Fitting a nanobody to a molybdenum metabolism regulator

How does a binder cover a greasy surface without burying the charges beside it? This site on a molybdenum metabolism regulator from Bacillaceae posed that problem. Its helices displayed alanines, leucines and aromatic rings, while nearby acidic side chains needed water or a polar partner.

The target sequence: MNKQQFWQLIEQSNKQEEPIEWLTETLAQKEVAEIVDLEYYFQTFQQESYQSRLWAAAYLLMDGCSDDTFDYFCGWLIIQGEETFHKVLESPEYLAAYITEENLGEEGYPQNEELLTAGFDACTLKKTGDIK

The starting nanobody: EVQLVESGGGLVQPGGSLRLSCAASGRTDSPLIMGWFRQAPGKGRELVASILAEGDLTYYPDSVEGRFTISRDNAKRMVYLQMNSLRAEDTAVYYCAALTTYTSRHEYDYWGQGTQVTVSS

The two are predicted to dock like this:
């Protein structure tokens, strides 16, 4: 799996009723090496998100931000797709025009914890036929 | 060090308007976030508006959404709070605050001394 294929898979997941569930099930059908590549790209983009300006935007939007909730914010941001991800990293104020009720996560916050474990869950599903 | 000085508080009738100002002085470190807080007698301090130091991203709690507007003028080192449709429950001391660095504490690190706003008939 290359970088372009990573983003294509992310953007396909956004068309689904349950994006992370679909992503996990789709990954479980791939070779383990491709699941590892997806996890590598996710961690790479999450590391790129560790910037003071992005932290400030997350802090403002969520009325506070812990290390854990910042990681969930990064998951939410990555699942929005490649274009949104890069625009927000360049100019976090883009979030003011981007955010709607429809694209927020649980509790009305820009958070997605489930993306952080999608690779692990896919490997578990592949081995057992069930998510642990 | 950064010093924050609020002004513009006072007595106003219900339904009236006030504009608060916050002047920043001292070190020229750019804050990450500027905010307005208020504290009514016998209550905890609560956020009423915040704004990124760069750009137009803002936050308001439901209690003031649509009535209060935060803005800034970085050239003058000023932050403003426009308060419209004021109610008796808006009576409080209003504080300007700055979040200047990312820290593990996740708290605003500079505070003004406050300006009193009283909404009364």
């Amino acid at each position: 799996m290359n970088k372009q294929q990573f983003w294509q898979l992310i953007e396909q997941s956004n068309k689904q009723e349950e994006p992370i569930e679909w992503l996990t099930e789709t990954l479980a059908q791939k070779e383990v090496a491709e699941i590892v590549d997806l996890e590598y790209y996710f961690q790479t983009f999450q590391q790129e998100s560790y910037q003071s300006r992005l932290w400030a935007a997350a802090y403002l939007l969520m009325d506070g931000c812990s290390d854990d909730t910042f990681d969930y914010f990064c998951g939410w941001l990555i699942i929005q797709g490649e274009e949104t991800f890069h625009k927000v990293l360049e100019s976090p104020e883009y979030l003011a025009a981007y955010i709607t009720e429809e694209n927020l996560g649980e509790e009305g916050y820009p958070q997605n914890e489930e993306l952080l474990t999608a690779g692990f869950d896919a490997c578990t599903l592949k081995k057992t036929g069930d998510i642990k | 060090e950064v010093q924050l000085v609020e002004s513009g508080g006072g007595l106003v009738q219900p339904g009236g308007s006030l504009r608060l100002s916050c002047a920043a002085s001292g070190r020229t470190d750019s804050p990450l976030i500027m905010g307005w807080f208020r504290q009514a007698p016998g209550k905890g301090r609560e956020l009423v508006a915040s704004i990124l130091a760069e750009g137009d991203l803002t936050y308001y709690p439901d209690s003031v959404e649509g009535r209060f507007t935060i803005s800034r003028d970085n050239a003058k080192r000023m932050v403003y709070l426009q308060m419209n449709s004021l109610r008796a429950e808006d009576t409080a001391v209003y504080y300007c605050a700055a979040l200047t660095t990312y820290t593990s504490r996740h708290e605003y690190d500079y505070w003004g001394q406050g300006t009193q706003v009283t909404v009364s008939s």

All structures and changes in binding described here were computed, not measured. Residues are numbered sequentially along each chain, without an antibody scheme, and CDR1 to CDR3 are the nanobody's binding loops. Each trial was compared with the current lead, initially the starting design.

When Tyr102Phe + Thr103Gly went into CDR3, predicted affinity rose. Residue 102 gave up a hydrogen bond to target Asp67 but kept Trp55 and added Ala56 and Tyr59, suggesting that nonpolar packing outweighed the hydroxyl. Residue 103 made no steady contact either way, and binder His106 let go of target Cys65 and Ser66. Both mutations were kept.

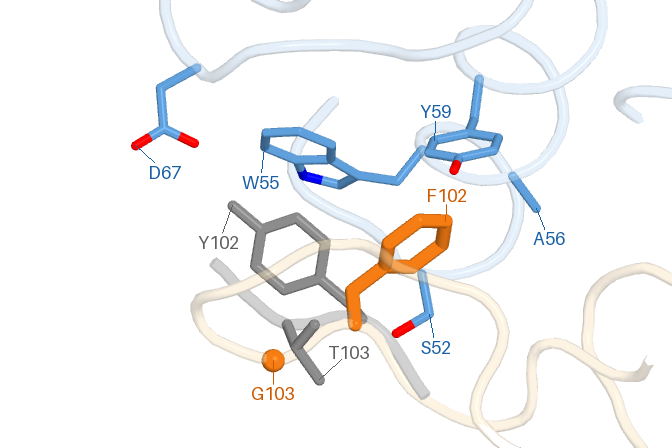
Tyr102Phe + Thr103Gly near target Trp55, Ala56, Tyr59 and Asp67, with old side chains gray, new ones orange and target residues blue. Only one of the repeated predictions is pictured each time, with dashes for its possible hydrogen bonds; the text goes by what most predictions agree on, which may be fewer bonds.

Carrying Ile51Met + Tyr59Leu in CDR2, the binder was predicted to attach less firmly. Residue 51 only grazed target Leu60, before and after. Binder Tyr59 had rested against target Leu60 and Asp63, whereas leucine reached only Leu60, perhaps because it was too short. The pair was dropped.

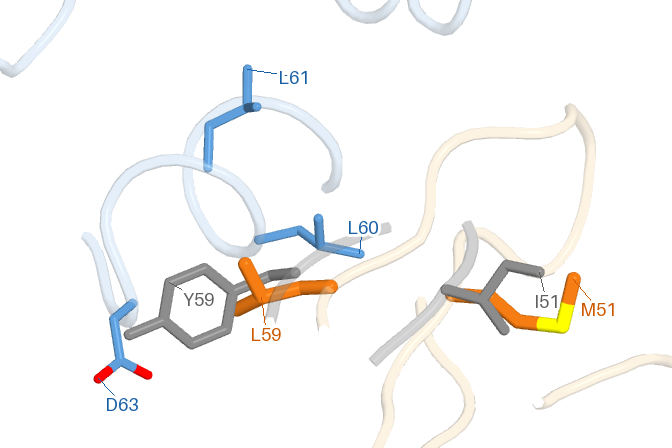
Ile51Met + Tyr59Leu beside target Leu60, Leu61 and Asp63.

Leu32Ile + Leu99Phe had this predicted consequence for binding: a large loss. Leu32 in CDR1 had touched target Ser52, and Leu99 in CDR3 had touched target Tyr59. The variant could not be placed reliably, so there were no new contacts to explain the result.

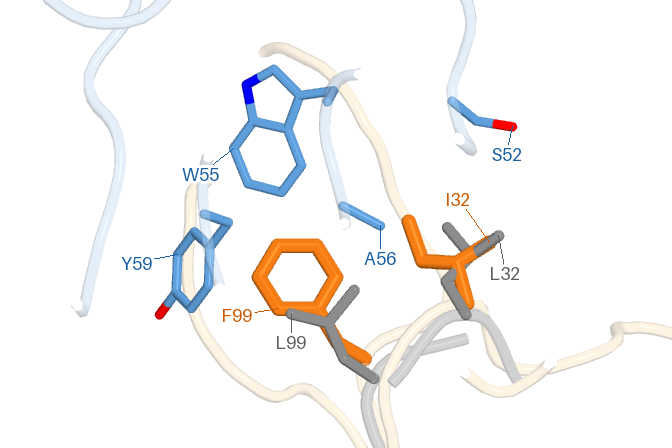
Leu32Ile + Leu99Phe with target Ser52, Trp55 and Tyr59.

Once Leu52Ile + Phe102Gln was in the sequence, computed affinity was much lower. Leu52 in CDR2 had covered target Ala56, Ala57 and Leu60, but isoleucine, which branches nearer the backbone, retained just Ala56. The polar Gln102 kept only target Trp55. Thinner packing at either position could have been responsible.

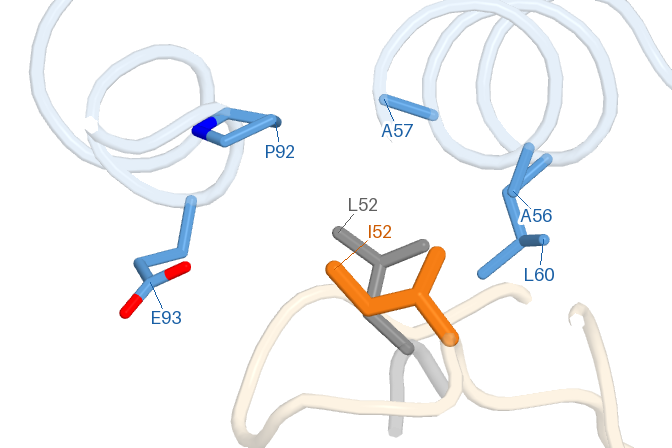
Leu52Ile facing target Ala56, Ala57 and Leu60.

Relative to the current lead, Ile33Val + Leu52Met greatly weakened the modelled association. In CDR1, the shorter valine held target Ala56 but lost Tyr59. Met52 kept target Ala57 while trading Ala56 and Leu60 for Arg53 and Pro92. New contacts from binder Phe102 and Tyr108 to target tyrosines apparently could not compensate.

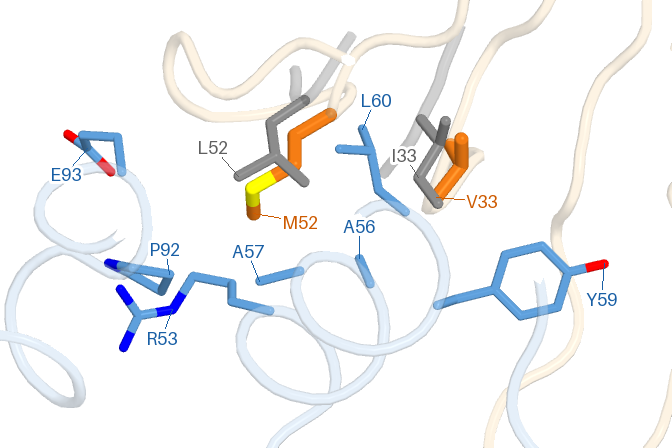
Ile33Val + Leu52Met among target Arg53, Ala56, Tyr59, Leu60 and Pro92.

When Ser50Tyr + Tyr108Trp went into the binder, predicted affinity fell sharply. Both original residues had hardly reached the target. Now Tyr50 in CDR2 met target Tyr59 and Leu60 and hydrogen-bonded to Asp63, while Trp108 in CDR3 packed against and hydrogen-bonded to target Tyr59. Binder His106 lost its backbone hydrogen bond to that tyrosine, but the contacts did not readily explain so large a fall.

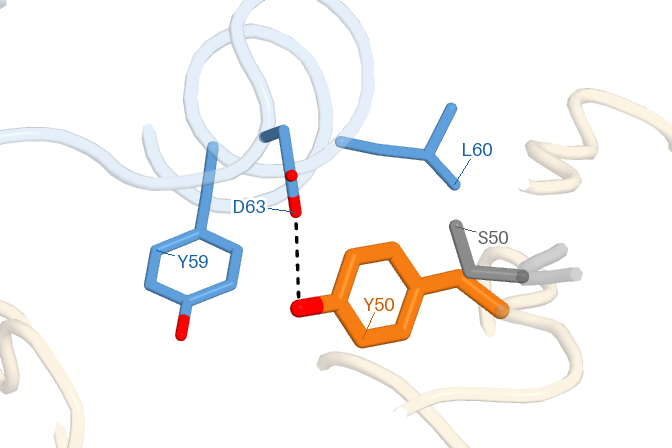
Ser50Tyr next to target Tyr59, Leu60 and Asp63.

Carrying Met34Leu + Phe102Trp, the binder was expected to attach more firmly. Residue 34 in CDR1 had no lasting target contact in either form. Trp102 stayed on target Trp55 and exchanged Ala56 and Tyr59 for Tyr50, Gln51 and Ser52. Its broader ring plausibly suited that stretch, though an indirect contribution from Leu34 remained possible. This became the current lead.

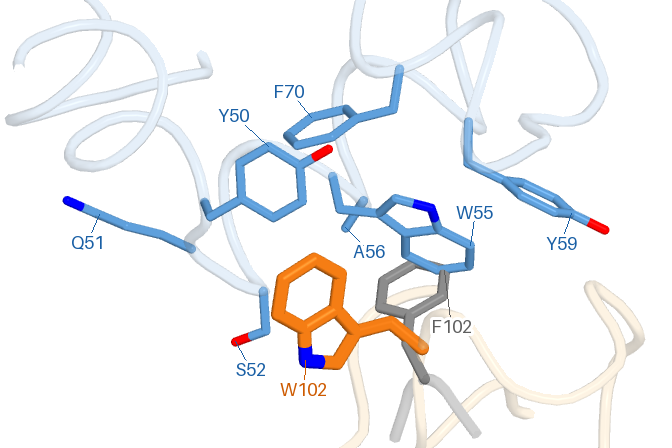
Phe102Trp with target Tyr50, Gln51, Ser52 and Trp55.

For Leu52Phe + Leu57Ile in CDR2, the predicted consequence was a loss of affinity. Phe52 added target Pro92 to its contacts, while Ile57 exchanged target Ala57 and Ala96 for Glu93. Binder Asp56 came close to that like-charged glutamate, and binder Leu99 and His106 lost interactions with target Tyr59. Repulsion and a disturbed fit may both have contributed.

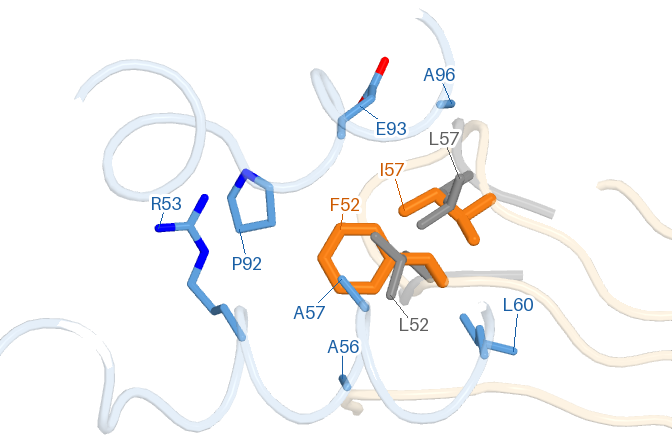
Leu52Phe + Leu57Ile near target Ala57, Pro92, Glu93 and Ala96.

Once Asp56Gly + Leu57Asp was in CDR2, predicted affinity was far lower, and no dependable pose emerged. Asp56 had merely brushed target Glu93, but Leu57 had nestled among target Ala57, Leu60, Leu61 and Ala96. Burying a carboxylate there would probably be costly.

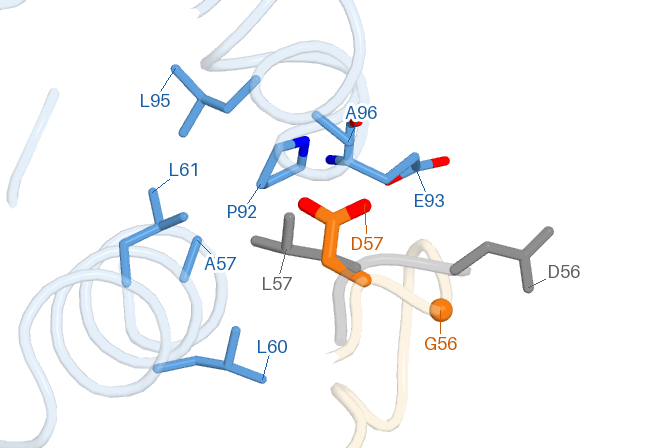
Asp56Gly + Leu57Asp overlaid on the earlier pose, with target Leu60, Leu61, Glu93 and Ala96.

Relative to the current lead, Ile51Trp + Leu99Tyr severely weakened the predicted association. Binder Ile51 had skimmed target Leu60, and Leu99 had lain against target Trp55 and Tyr59. Bulky rings may have crowded the interface or the nanobody itself, but the new geometry was too uncertain to tell.

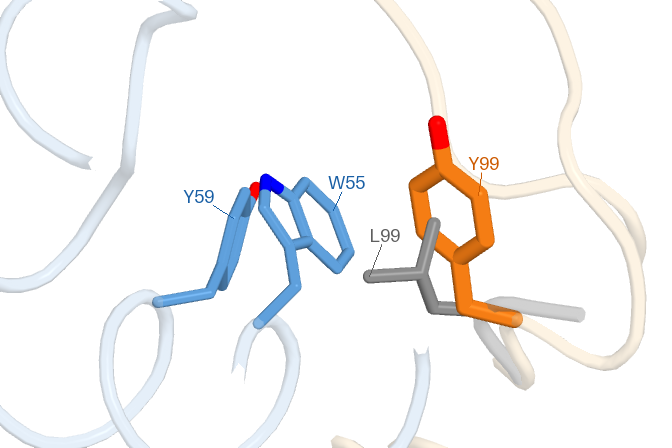
Leu99Tyr superimposed on the earlier pose beside target Trp55 and Tyr59.

When Leu99Gly + Trp102Tyr went into CDR3, computed affinity dropped steeply. Both original side chains had touched target Trp55, and the variant had no reliable placement. Removing one and shrinking the other likely left too little nonpolar surface there.

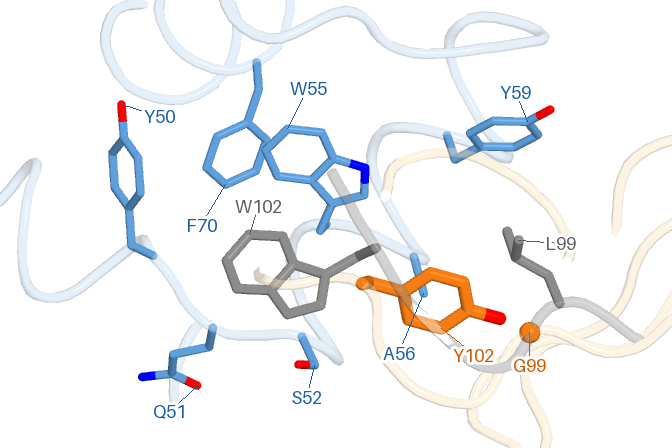
Leu99Gly + Trp102Tyr around target Tyr50, Trp55 and Tyr59.

Carrying Ile33Met + Leu99Asn, the binder was predicted to hold on far less firmly. Ile33 had spanned target Ala56, Tyr59 and Leu60, with binder Leu99 on the adjacent aromatic rings. No trustworthy pose resulted, but a flexible methionine and a polar amide were plausibly poor substitutes on this greasy surface.

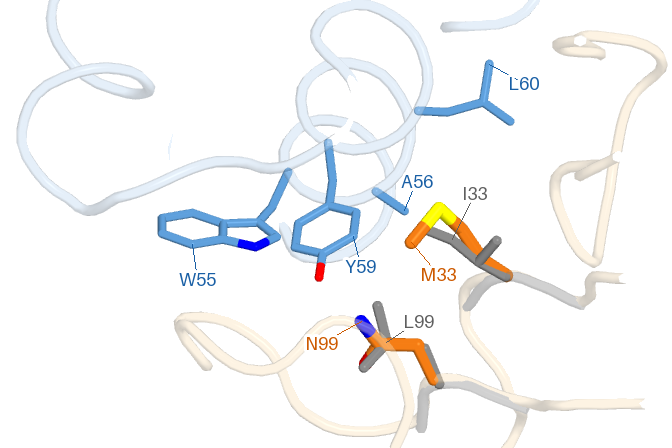
Ile33Met + Leu99Asn with target Trp55, Ala56, Tyr59 and Leu60.

The computed effect of Leu57Pro + Glu107Trp on complex formation was a loss, and the binder sat differently. Residue 57 left its patch around target Leu60 for Asp37, Tyr40 and Tyr41. Residue 107 in CDR3, formerly just within reach of target Tyr59, met Gln47 and Tyr50. These contacts apparently did not make up for the original arrangement.

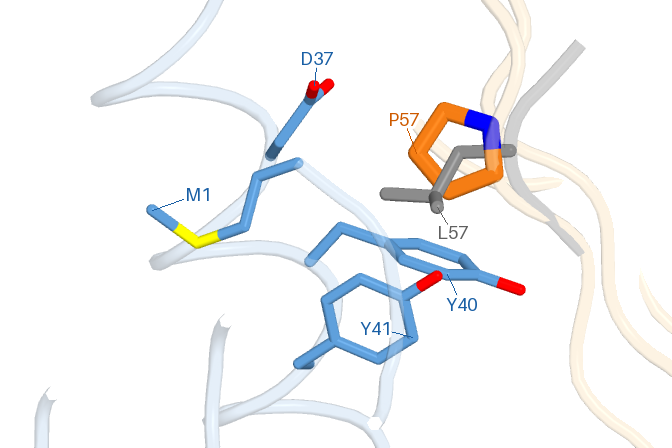
Leu57Pro near target Asp37, Tyr40 and Tyr41, with the old binder laid onto the new pose.

Once Leu57Ala + Trp102Phe was in place, expected affinity was much lower, with no convincing pose. Alanine probably could not fill the space between target Leu60, Leu61 and Ala96, while phenylalanine may have surrendered tryptophan's reach to target Gln51 and Ser52.

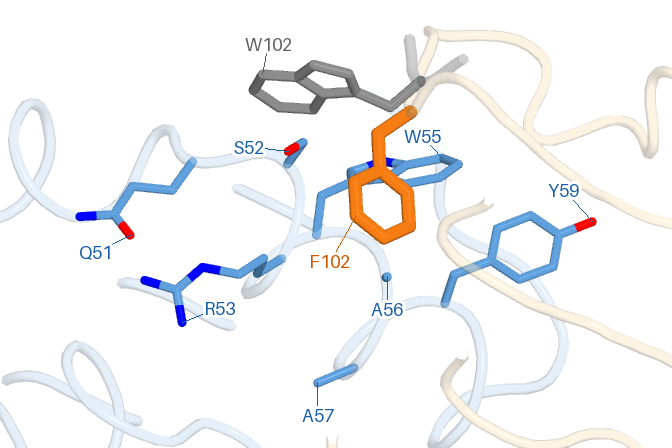
Trp102Phe overlaid on the earlier pose, with target Gln51, Ser52 and Trp55.

Relative to the current lead, Ile51Met + Leu52Tyr greatly weakened the computed association and left the pose unresolved. Binder Ile51 had contributed little contact, whereas Leu52 had fitted against target Ala56, Ala57 and Leu60. A larger ring with a polar tip may not have matched that surface.

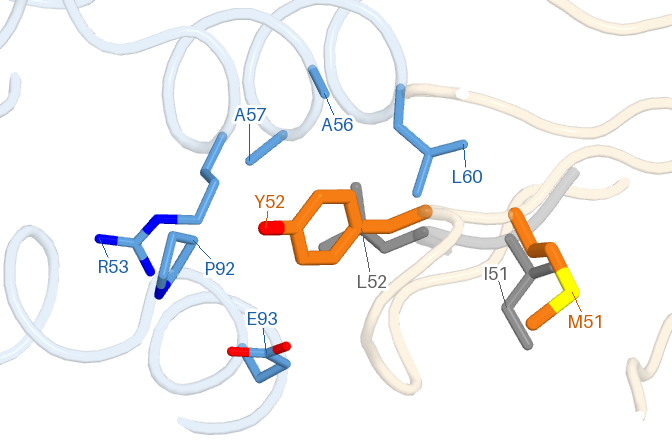
Ile51Met + Leu52Tyr beside target Ala56, Ala57 and Leu60.

When Ser104Gly + His106Lys went into CDR3, predicted affinity rose. Ser104 had lacked a steady contact, but Gly104 made a backbone hydrogen bond to target Asp67, perhaps helped by glycine's flexibility. Lys106 kept the backbone hydrogen bond to target Tyr59, lost one to Cys65 that histidine had regained, and leaned on Trp55. Binder Tyr108 settled against target Tyr59, while binder Leu32 left target Trp55. Both mutations were kept.

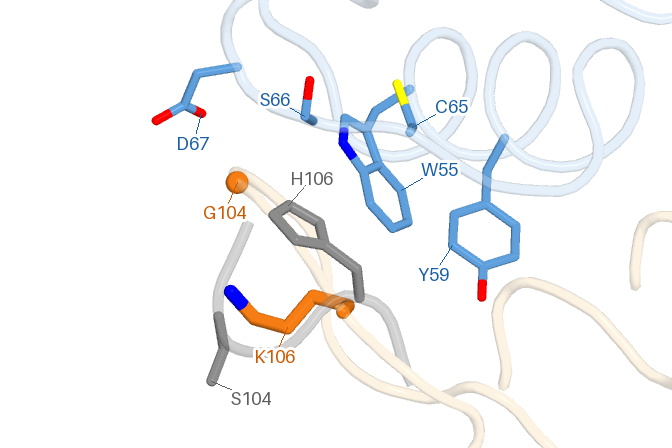
Ser104Gly + His106Lys near target Trp55, Tyr59, Cys65 and Asp67.

The best design carried Met34Leu + Tyr102Trp + Thr103Gly + Ser104Gly + His106Lys and was predicted to bind far better than the start.

Its sequence: EVQLVESGGGLVQPGGSLRLSCAASGRTDSPLILGWFRQAPGKGRELVASILAEGDLTYYPDSVEGRFTISRDNAKRMVYLQMNSLRAEDTAVYYCAALTTWGGRKEYDYWGQGTQVTVSS

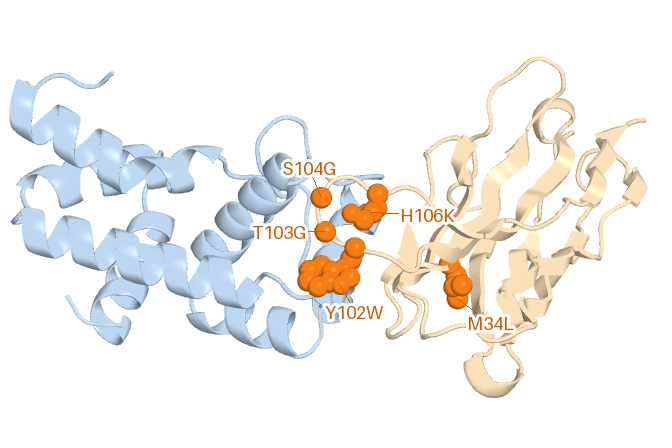
The final complex, with the target pale blue, the binder pale orange and side chains that differ from the start as orange spheres.

Because mutations came in pairs, the preferences of single positions remained inferences. The predictions favored medium-sized aliphatic side chains, binder Ile33, Leu52, Leu57 and Leu99, over the target's nonpolar stretch from Trp55 to Leu61, with binder Tyr59 extending to target Asp63. In CDR3 they favored a broad tryptophan at 102, glycines at 103 and 104, and lysine at 106, with backbone groups supplying the hydrogen bonds. They argued against shrinking, enlarging or reshaping those four aliphatic residues, putting polar groups in their place, or adding bulk at binder positions 50 and 108 together.